Student: The target is the SCP domain-containing protein from Deinococcus: MLKRFFWHGFRHVLGLLAVVASASAVAQTSAESQLLARLNAARAQGVTCPGSGRRPAAGALAFSNTHAQAARIQANYMTASGRISHTGAGGSTPRIRAASSGVNAVSVTEIIFMGTGLNPEAAIRWWLNSPVHCFWMNEARYTHAGASIVQGSRGTSYVVVLSSQPR

The starting minibinder is: MDFDPDEFVSPADLEALYEELPDPYAEFLRSVRPTRASFKQFALEFLRQYGSSPRVIRAFEKAGGIKLF

This is the structural model for those sequences.
């Protein structure tokens, strides 16, 4: 009568598996860098906004990897769904996505656009003609930004996340 | 319903609406005093990007003294 021998040799191997969550920098594409440069050019000159009139010149937005990661989350969601919305996966808001990406700011704002093909100038033009987006893109208290552009079969999404400095 | 498109929306009439809006949208309305026409444009743009419900539509119509549909 042969008894099968059972032994617990696996506990040491399982104890060596550690999940290390590392924050990775989000590299900006040429088009994403162009979008931020165009936004900063508008800020530097000031703009006339529908419904708000002349908005004075504002300081340049500094690029931030955390803001770009927050923007990428929403750009991916919008391109996958084909919906232009500030509401994201799981009902997330811009502030929740920014916080989950490591943005530590008093004020967080998101500007969004969807179009066909890759055309950052179309996004800038559309935002300049929208009263609320024009108002936000020239808001002087924002100091940091990151952008994401995601192309797909349902359209191309453009997202910029802007924030103030921490209080 | 007919409304004067150039009449300004009263700040007092907007107070209840601010609790219904995400902070950046409420901030915009506090910073820009809309006419009924520009408030209607604001409301339609918001509903496009956040979706519309009968409750939210009524909140905009009451606050602005306007009709959206």
């Amino acid at each position: 009568m042969l008894k099968r021998f059972f032994w617990h040799g696996f506990r040491h191997v399982l104890g060596l598996l550690a999940v290390v969550a590392s924050a990775s920098a989000v590299a900006q594409t040429s088009a994403e860098s162009q979008l931020l440069a165009r936004l900063n050019a508008a800020r530097a000159q000031g703009v006339t906004c529908p419904g708000s009139g002349r908005r004075p010149a504002a300081g340049a937005l500094a690029f931030s990897n955390t803001h770009a990661q927050a923007a990428r989350i929403q750009a991916n969601y919008m391109t996958a769904s084909g919906r232009i919305s500030h509401t994201g996966a799981g009902g997330s808001t811009p502030r929740i996505r920014a916080a989950s990406s490591g943005v530590n700011a008093v004020s967080v704002t998101e500007i969004i656009f969807m179009g066909t093909g890759l055309n950052p100038e179309a996004a800038i033009r559309w935002w300049l003609n929208s009263p609320v987006h024009c108002f936000w893109m020239n808001e002087a208290r924002y100091t940091h930004a990151g952008a994401s552009i995601v192309q797909g079969s349902r359209g191309t999404s453009y997202v910029v996340v802007l924030s103030s400095q921490p209080r | 319903m007919d409304f004067d498109p150039d009449e300004f929306v009263s700040p007092a009439d907007l107070e209840a609406l601010y609790e219904e809006l995400p902070d950046p949208y409420a901030e915009f309305l506090r910073s820009v005093r809309p006419t009924r026409a520009s408030f209607k444009q604001f409301a339609l743009e918001f509903l496009r990007q956040y979706g519309s419900s009968p409750r939210v539509i009524r909140a905009f119509e009451k606050a602005g003294g306007i009709k959206l549909f």

Tutor: All structures and binding outcomes here are computational estimates, and none has been measured.

Student: The first design changes the binder's E45, which hydrogen bonds to target S130. What does E45S do?

Tutor: Predicted binding is about level, so the start remains the incumbent. Serine keeps the hydrogen bond and touches target P131, but the binder shifts and its E27 loses a salt bridge to target R141. Gains and losses may cancel.

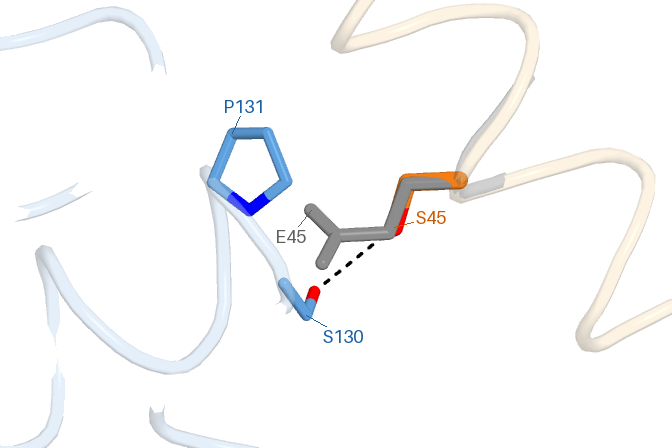
E45S beside target S130 and P131, with the old binder overlaid on the new pose, the old side chain gray, the new one orange and target residues blue. Only one of the repeated predictions is pictured each time, with dashes for its possible hydrogen bonds; the text counts only contacts that most of the models share.

Student: Binder Y25, in helix 2, rests against target W136. What about Y25F?

Tutor: It is predicted to weaken binding. The binder cannot be placed reliably, so contacts offer no explanation, though the missing hydroxyl presumably matters.

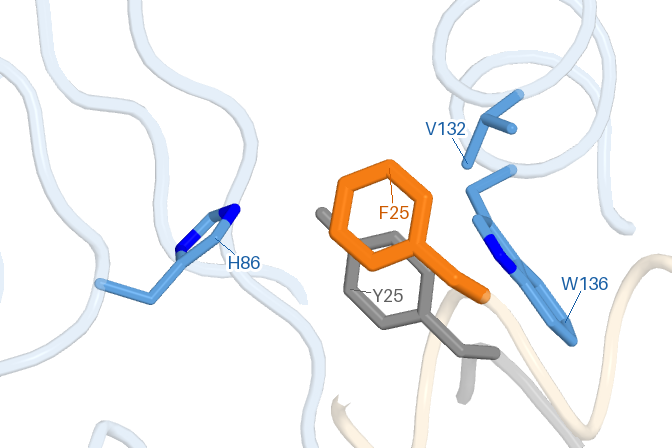
Y25F with target H86, V132 and W136.

Student: And Y25F together with V32L, where the binder's valine touches target S52?

Tutor: That pair also scores below the incumbent, again with an uncertain pose. Leucine does not rescue Y25F, but its own effect is unclear.

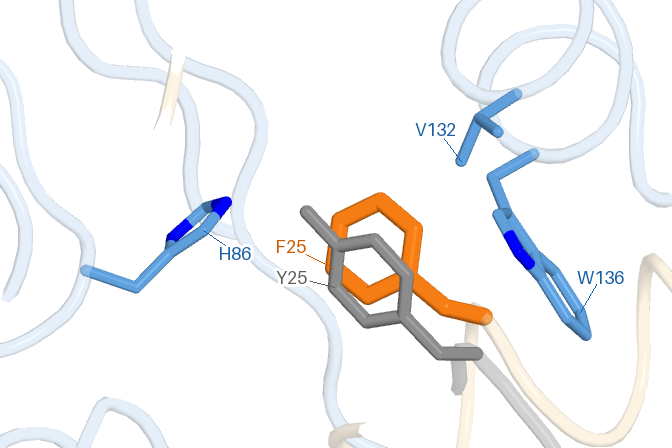
Y25F, from the paired change, with target H86, V132 and W136.

Student: Binder S31 lies against target F135. How does S31R fare?

Tutor: It is expected to be a much stronger binder and becomes the incumbent. Arginine keeps the F135 contact and forms a salt bridge with target E139. That pairing probably outweighs repulsion from the target's nearby R55 and R141.

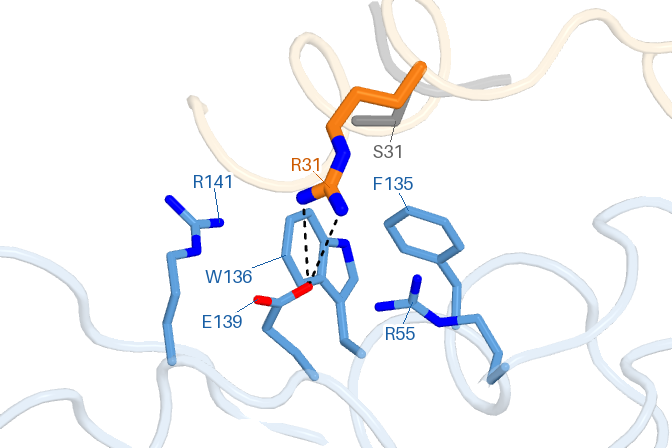
S31R among target R55, F135, W136, E139 and R141.

Student: Next come V32T and Q41E. Binder V32 now touches target S52 and F135, while Q41, in helix 3, touches target P131 and hydrogen bonds to the N129 backbone.

Tutor: Together they are computed to be highly unfavorable. Threonine keeps valine's partners, but glutamate finds no lasting contact. Unlike glutamine, it cannot donate a hydrogen bond to a backbone carbonyl, while threonine brings polarity beside an aromatic ring. Either could be responsible.

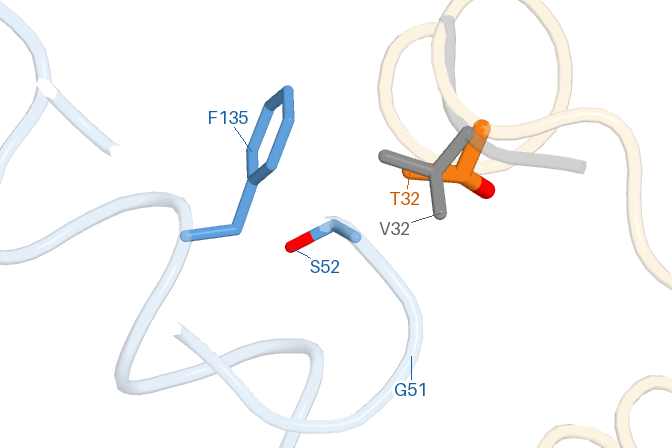
V32T with target G51, S52 and F135.

Student: What about E45S with R31 in place? Binder E45 here touches target W126 and hydrogen bonds to S130.

Tutor: This time it is predicted to strengthen binding, and it joins the incumbent. Serine again holds S130 and meets target P131, while binder P22, P24 and Y25 settle against target H86. The smaller side chain may allow a closer fit, though evidently the benefit depends on the rest of the binder.

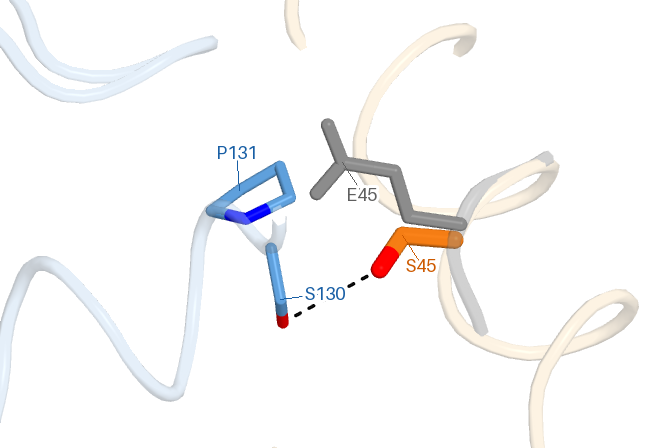
E45S with target S130 and P131, the old binder overlaid on the new pose.

Student: Suppose that serine, with its S130 and P131 contacts, becomes S45D, alongside R48D, where the binder's arginine lies on target W126?

Tutor: The design scores far below the incumbent. Both aspartates only graze the target, and binder Q49 loses its hydrogen bond to W126. Short, charged side chains probably suit this largely uncharged patch poorly, but the two changes cannot be separated.

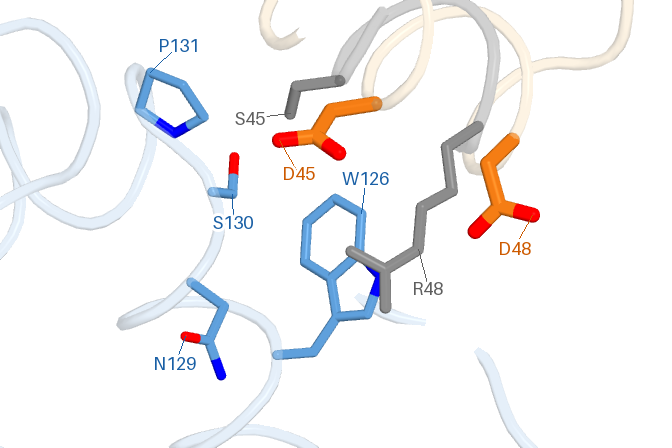
S45D and R48D near target W126, N129, S130 and P131.

Student: Binder Q49 touches target I84 and hydrogen bonds to W126 and the I112 backbone. What happens with Q49K?

Tutor: A much weaker binder is expected, and no dependable pose emerges. Glutamine's amide both donates and accepts hydrogen bonds. Lysine only donates, and its charge may be unwelcome among these hydrophobic residues.

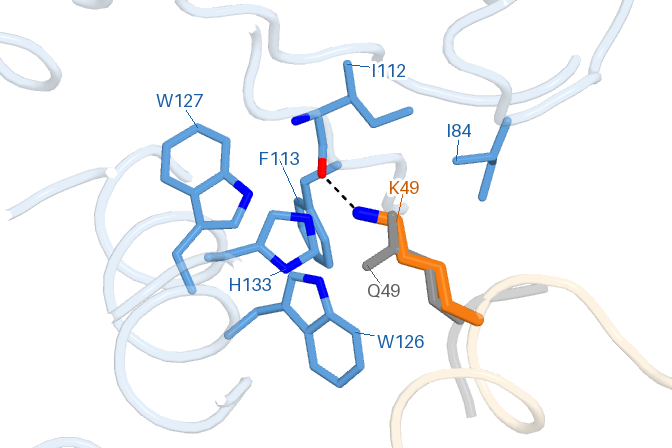
Q49K with target I84, I112, F113, W126, W127 and H133.

Student: Now F28T with V32L. Binder F28 contacts target S52, P131, V132, F135 and W136, and V32 shares S52 and F135.

Tutor: The pair is predicted to weaken binding sharply, leaving the placement uncertain. Threonine seems too small to cover that hydrophobic surface, although leucine may contribute to the loss.

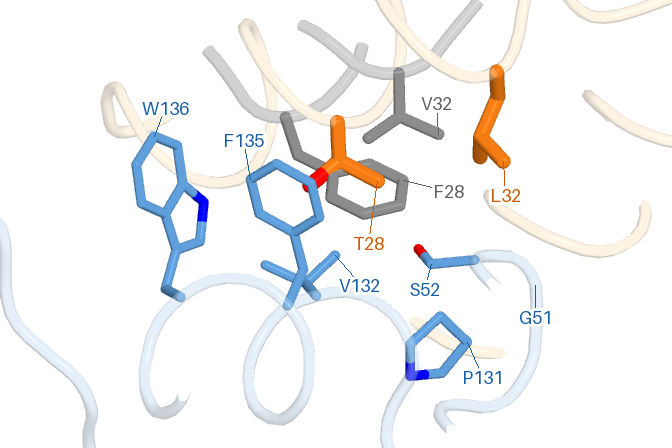
F28T and V32L with target G51, S52, P131, V132, F135 and W136.

Student: In the incumbent, binder Q41 hydrogen bonds to the backbone of target G51. Does Q41Y matter?

Tutor: It is computed to be roughly neutral and is not kept. Tyrosine leans on G51, perhaps trading the hydrogen bond for comparable surface contact.

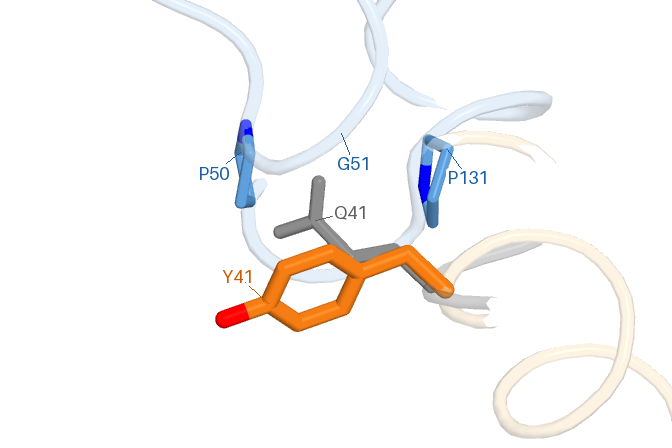
Q41Y near target P50, G51 and P131.

Student: Binder Y50 sits against target I84. How about Y50D?

Tutor: That is computed to be very unfavorable. Aspartate touches and hydrogen bonds to target S85 instead, and binder Q49 loses its bond to target W126. A new polar contact apparently cannot replace a ring against isoleucine.

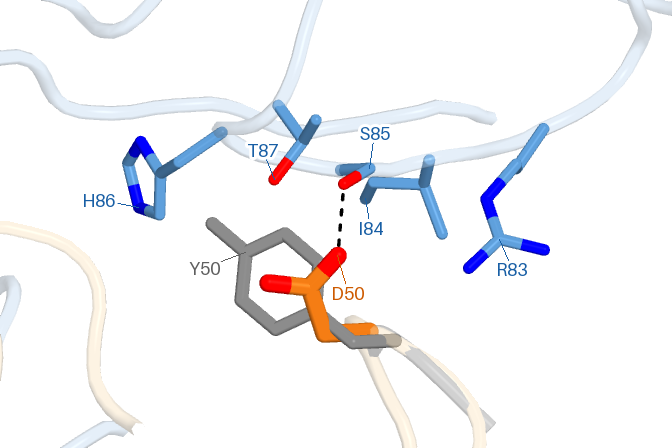
Y50D with target I84, S85 and H86, the old binder overlaid on the new pose.

Student: Binder F42 meets target V132. What does adding a hydroxyl, F42Y, do?

Tutor: It is expected to give a weaker binder. Tyrosine hydrogen bonds to the target's G51 backbone and touches G51 and P131 rather than V132, while binder S38 loses its G51 contact. The hydroxyl may draw the ring away from a better hydrophobic partner.

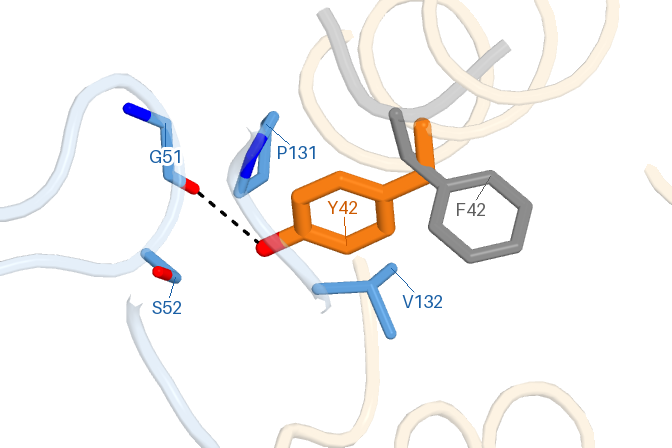
F42Y with target G51, S52, P131 and V132.

Student: And F28Q alone, replacing the binder ring that spans target S52, P131, V132, F135 and W136?

Tutor: It scores far below the incumbent, with no trustworthy pose. Here the loss belongs to position 28 alone, which suggests that this patch needs a large nonpolar side chain.

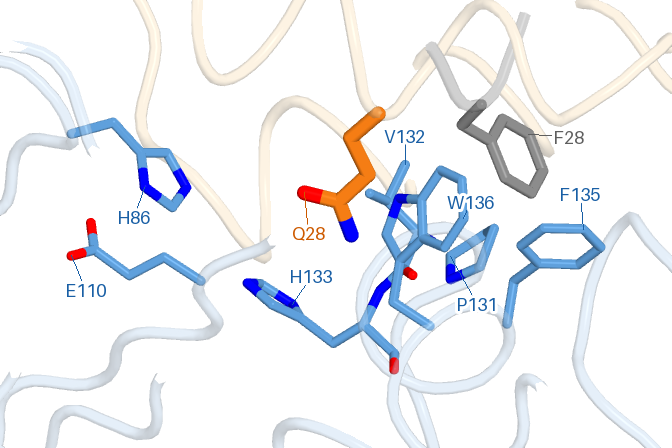
F28Q, overlaid on the earlier design's pose, with target residues including P131, V132, F135 and W136.

Student: The next design combines S38D and R58K. Binder S38 touches target G51, and R58, in helix 4, has no persistent target contact.

Tutor: They are predicted to strengthen binding, and both enter the incumbent. Aspartate stays against G51, binder Q41 gains packing there, and lysine still makes no lasting contact. Aspartate might stabilize the start of helix 3, but the contacts explain little, and neither change can take sole credit.

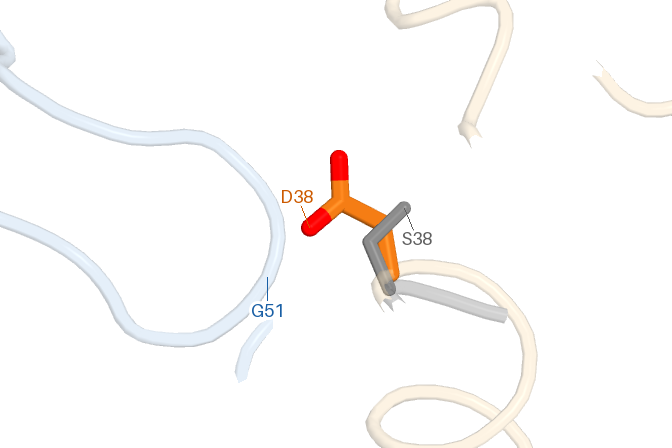
S38D beside target G51.

Student: Binder D23 just brushes target T93. What about the longer D23E?

Tutor: It scores about level with the incumbent, which stays. Glutamate reaches T93 and hydrogen bonds to it and to the target's R95 backbone. Such peripheral bonds may simply replace bonds to water.

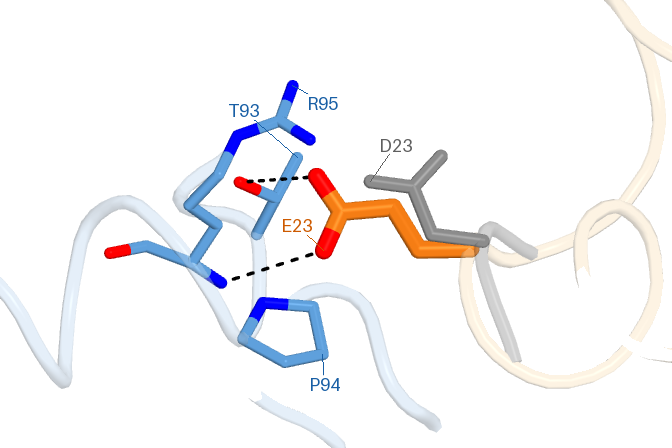
D23E with target T93, P94 and R95.

Student: What if binder F42, against target V132, stays nonpolar through F42M?

Tutor: The change is computed to be strongly unfavorable. Methionine still reaches V132, but binder F28 loses target S52 and W136, and binder Y25 loses target H86. Considering F42Y too, phenylalanine's particular shape seems to support the surrounding interface.

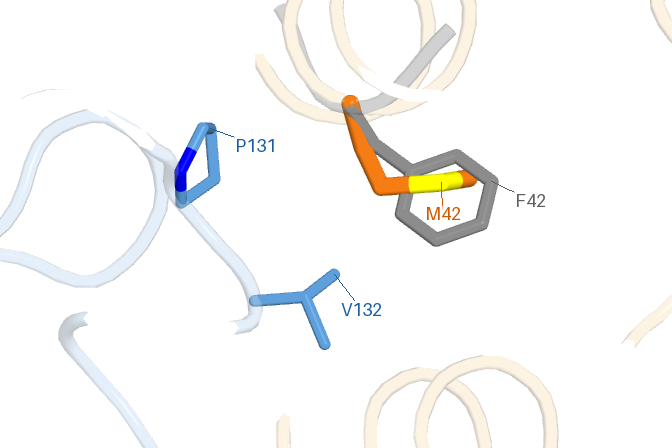
F42M with target P131 and V132.

Student: What does Y50T do to the binder's contact with target I84?

Tutor: It is predicted to weaken binding greatly, and the pose is too uncertain to read. Like aspartate, threonine probably lacks the reach and surface to cover I84.

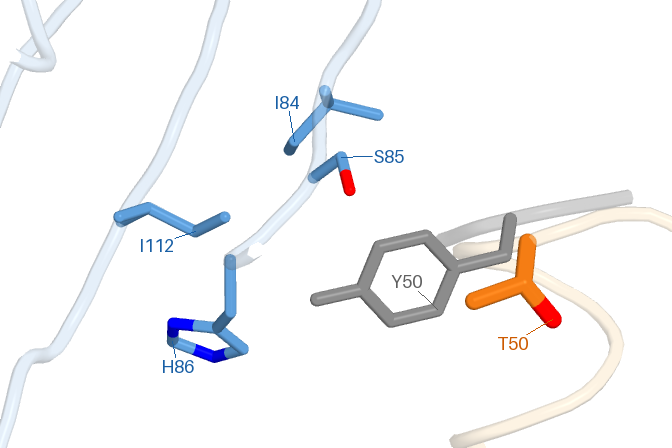
Y50T with target I84, S85, H86 and I112.

Student: Binder R31 touches target F135 and pairs with E139, close to the positive R55 and R141. How does R31T fare?

Tutor: It is expected to be a far weaker binder. Threonine keeps F135 but loses the salt bridge. Serine also scores far below arginine here, so reaching E139 appears well worth the nearby positive charges.

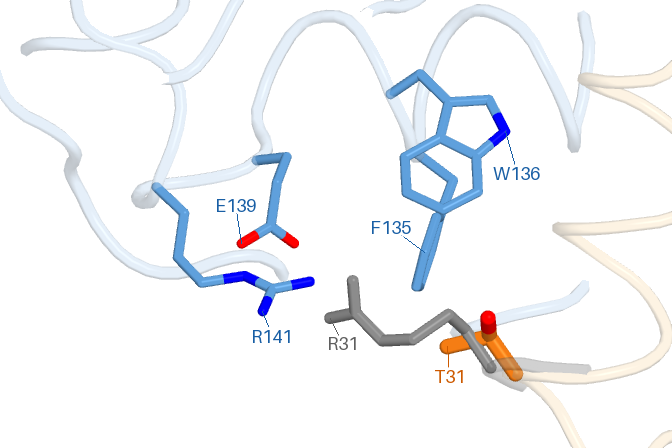
R31T with target F135, W136, E139 and R141.

Student: Which design is best overall?

Tutor: The one carrying S31R, S38D, E45S and R58K. It scores far above the start, with a confidently predicted interface: MDFDPDEFVSPADLEALYEELPDPYAEFLRRVRPTRADFKQFALSFLRQYGSSPRVIKAFEKAGGIKLF

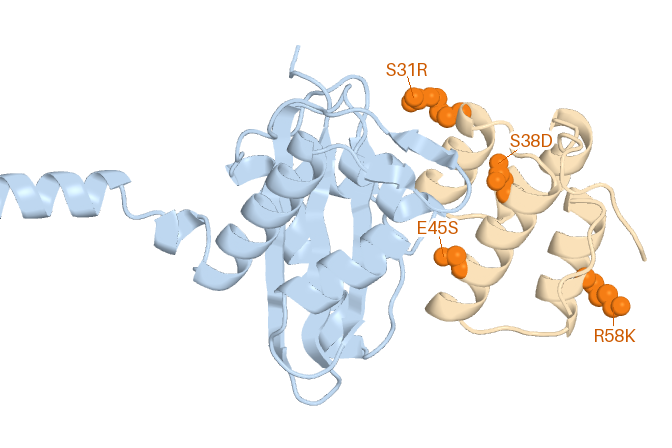
The final complex, with the target pale blue, the binder pale orange and side chains that differ from the start as orange spheres.

Student: So what does this target want from a binder?

Tutor: The predictions favor aromatic side chains against its hydrophobic surfaces: binder F28 across target P131, V132, F135 and W136, F42 on V132, Y50 on I84, and Y25, with its hydroxyl, beside H86 and V132. Around these they favor arginine at binder position 31 to reach target E139, glutamine at 49 to hydrogen bond with target W126 and, once R31 is present, serine at 45 beside target S130. D38 and K58 are supported only as a pair, and V32 and R48 are replaced only in combinations, so their individual roles remain uncertain.

The predictions argue against small or polar replacements at binder positions 28 and 50, tyrosine or methionine at 42, lysine at 49, and aspartates at 45 and 48 together. An extra hydrogen bond is no guarantee: it brings no predicted gain at 23, and at 42 and 50 it comes with lost hydrophobic contact and weaker predicted binding.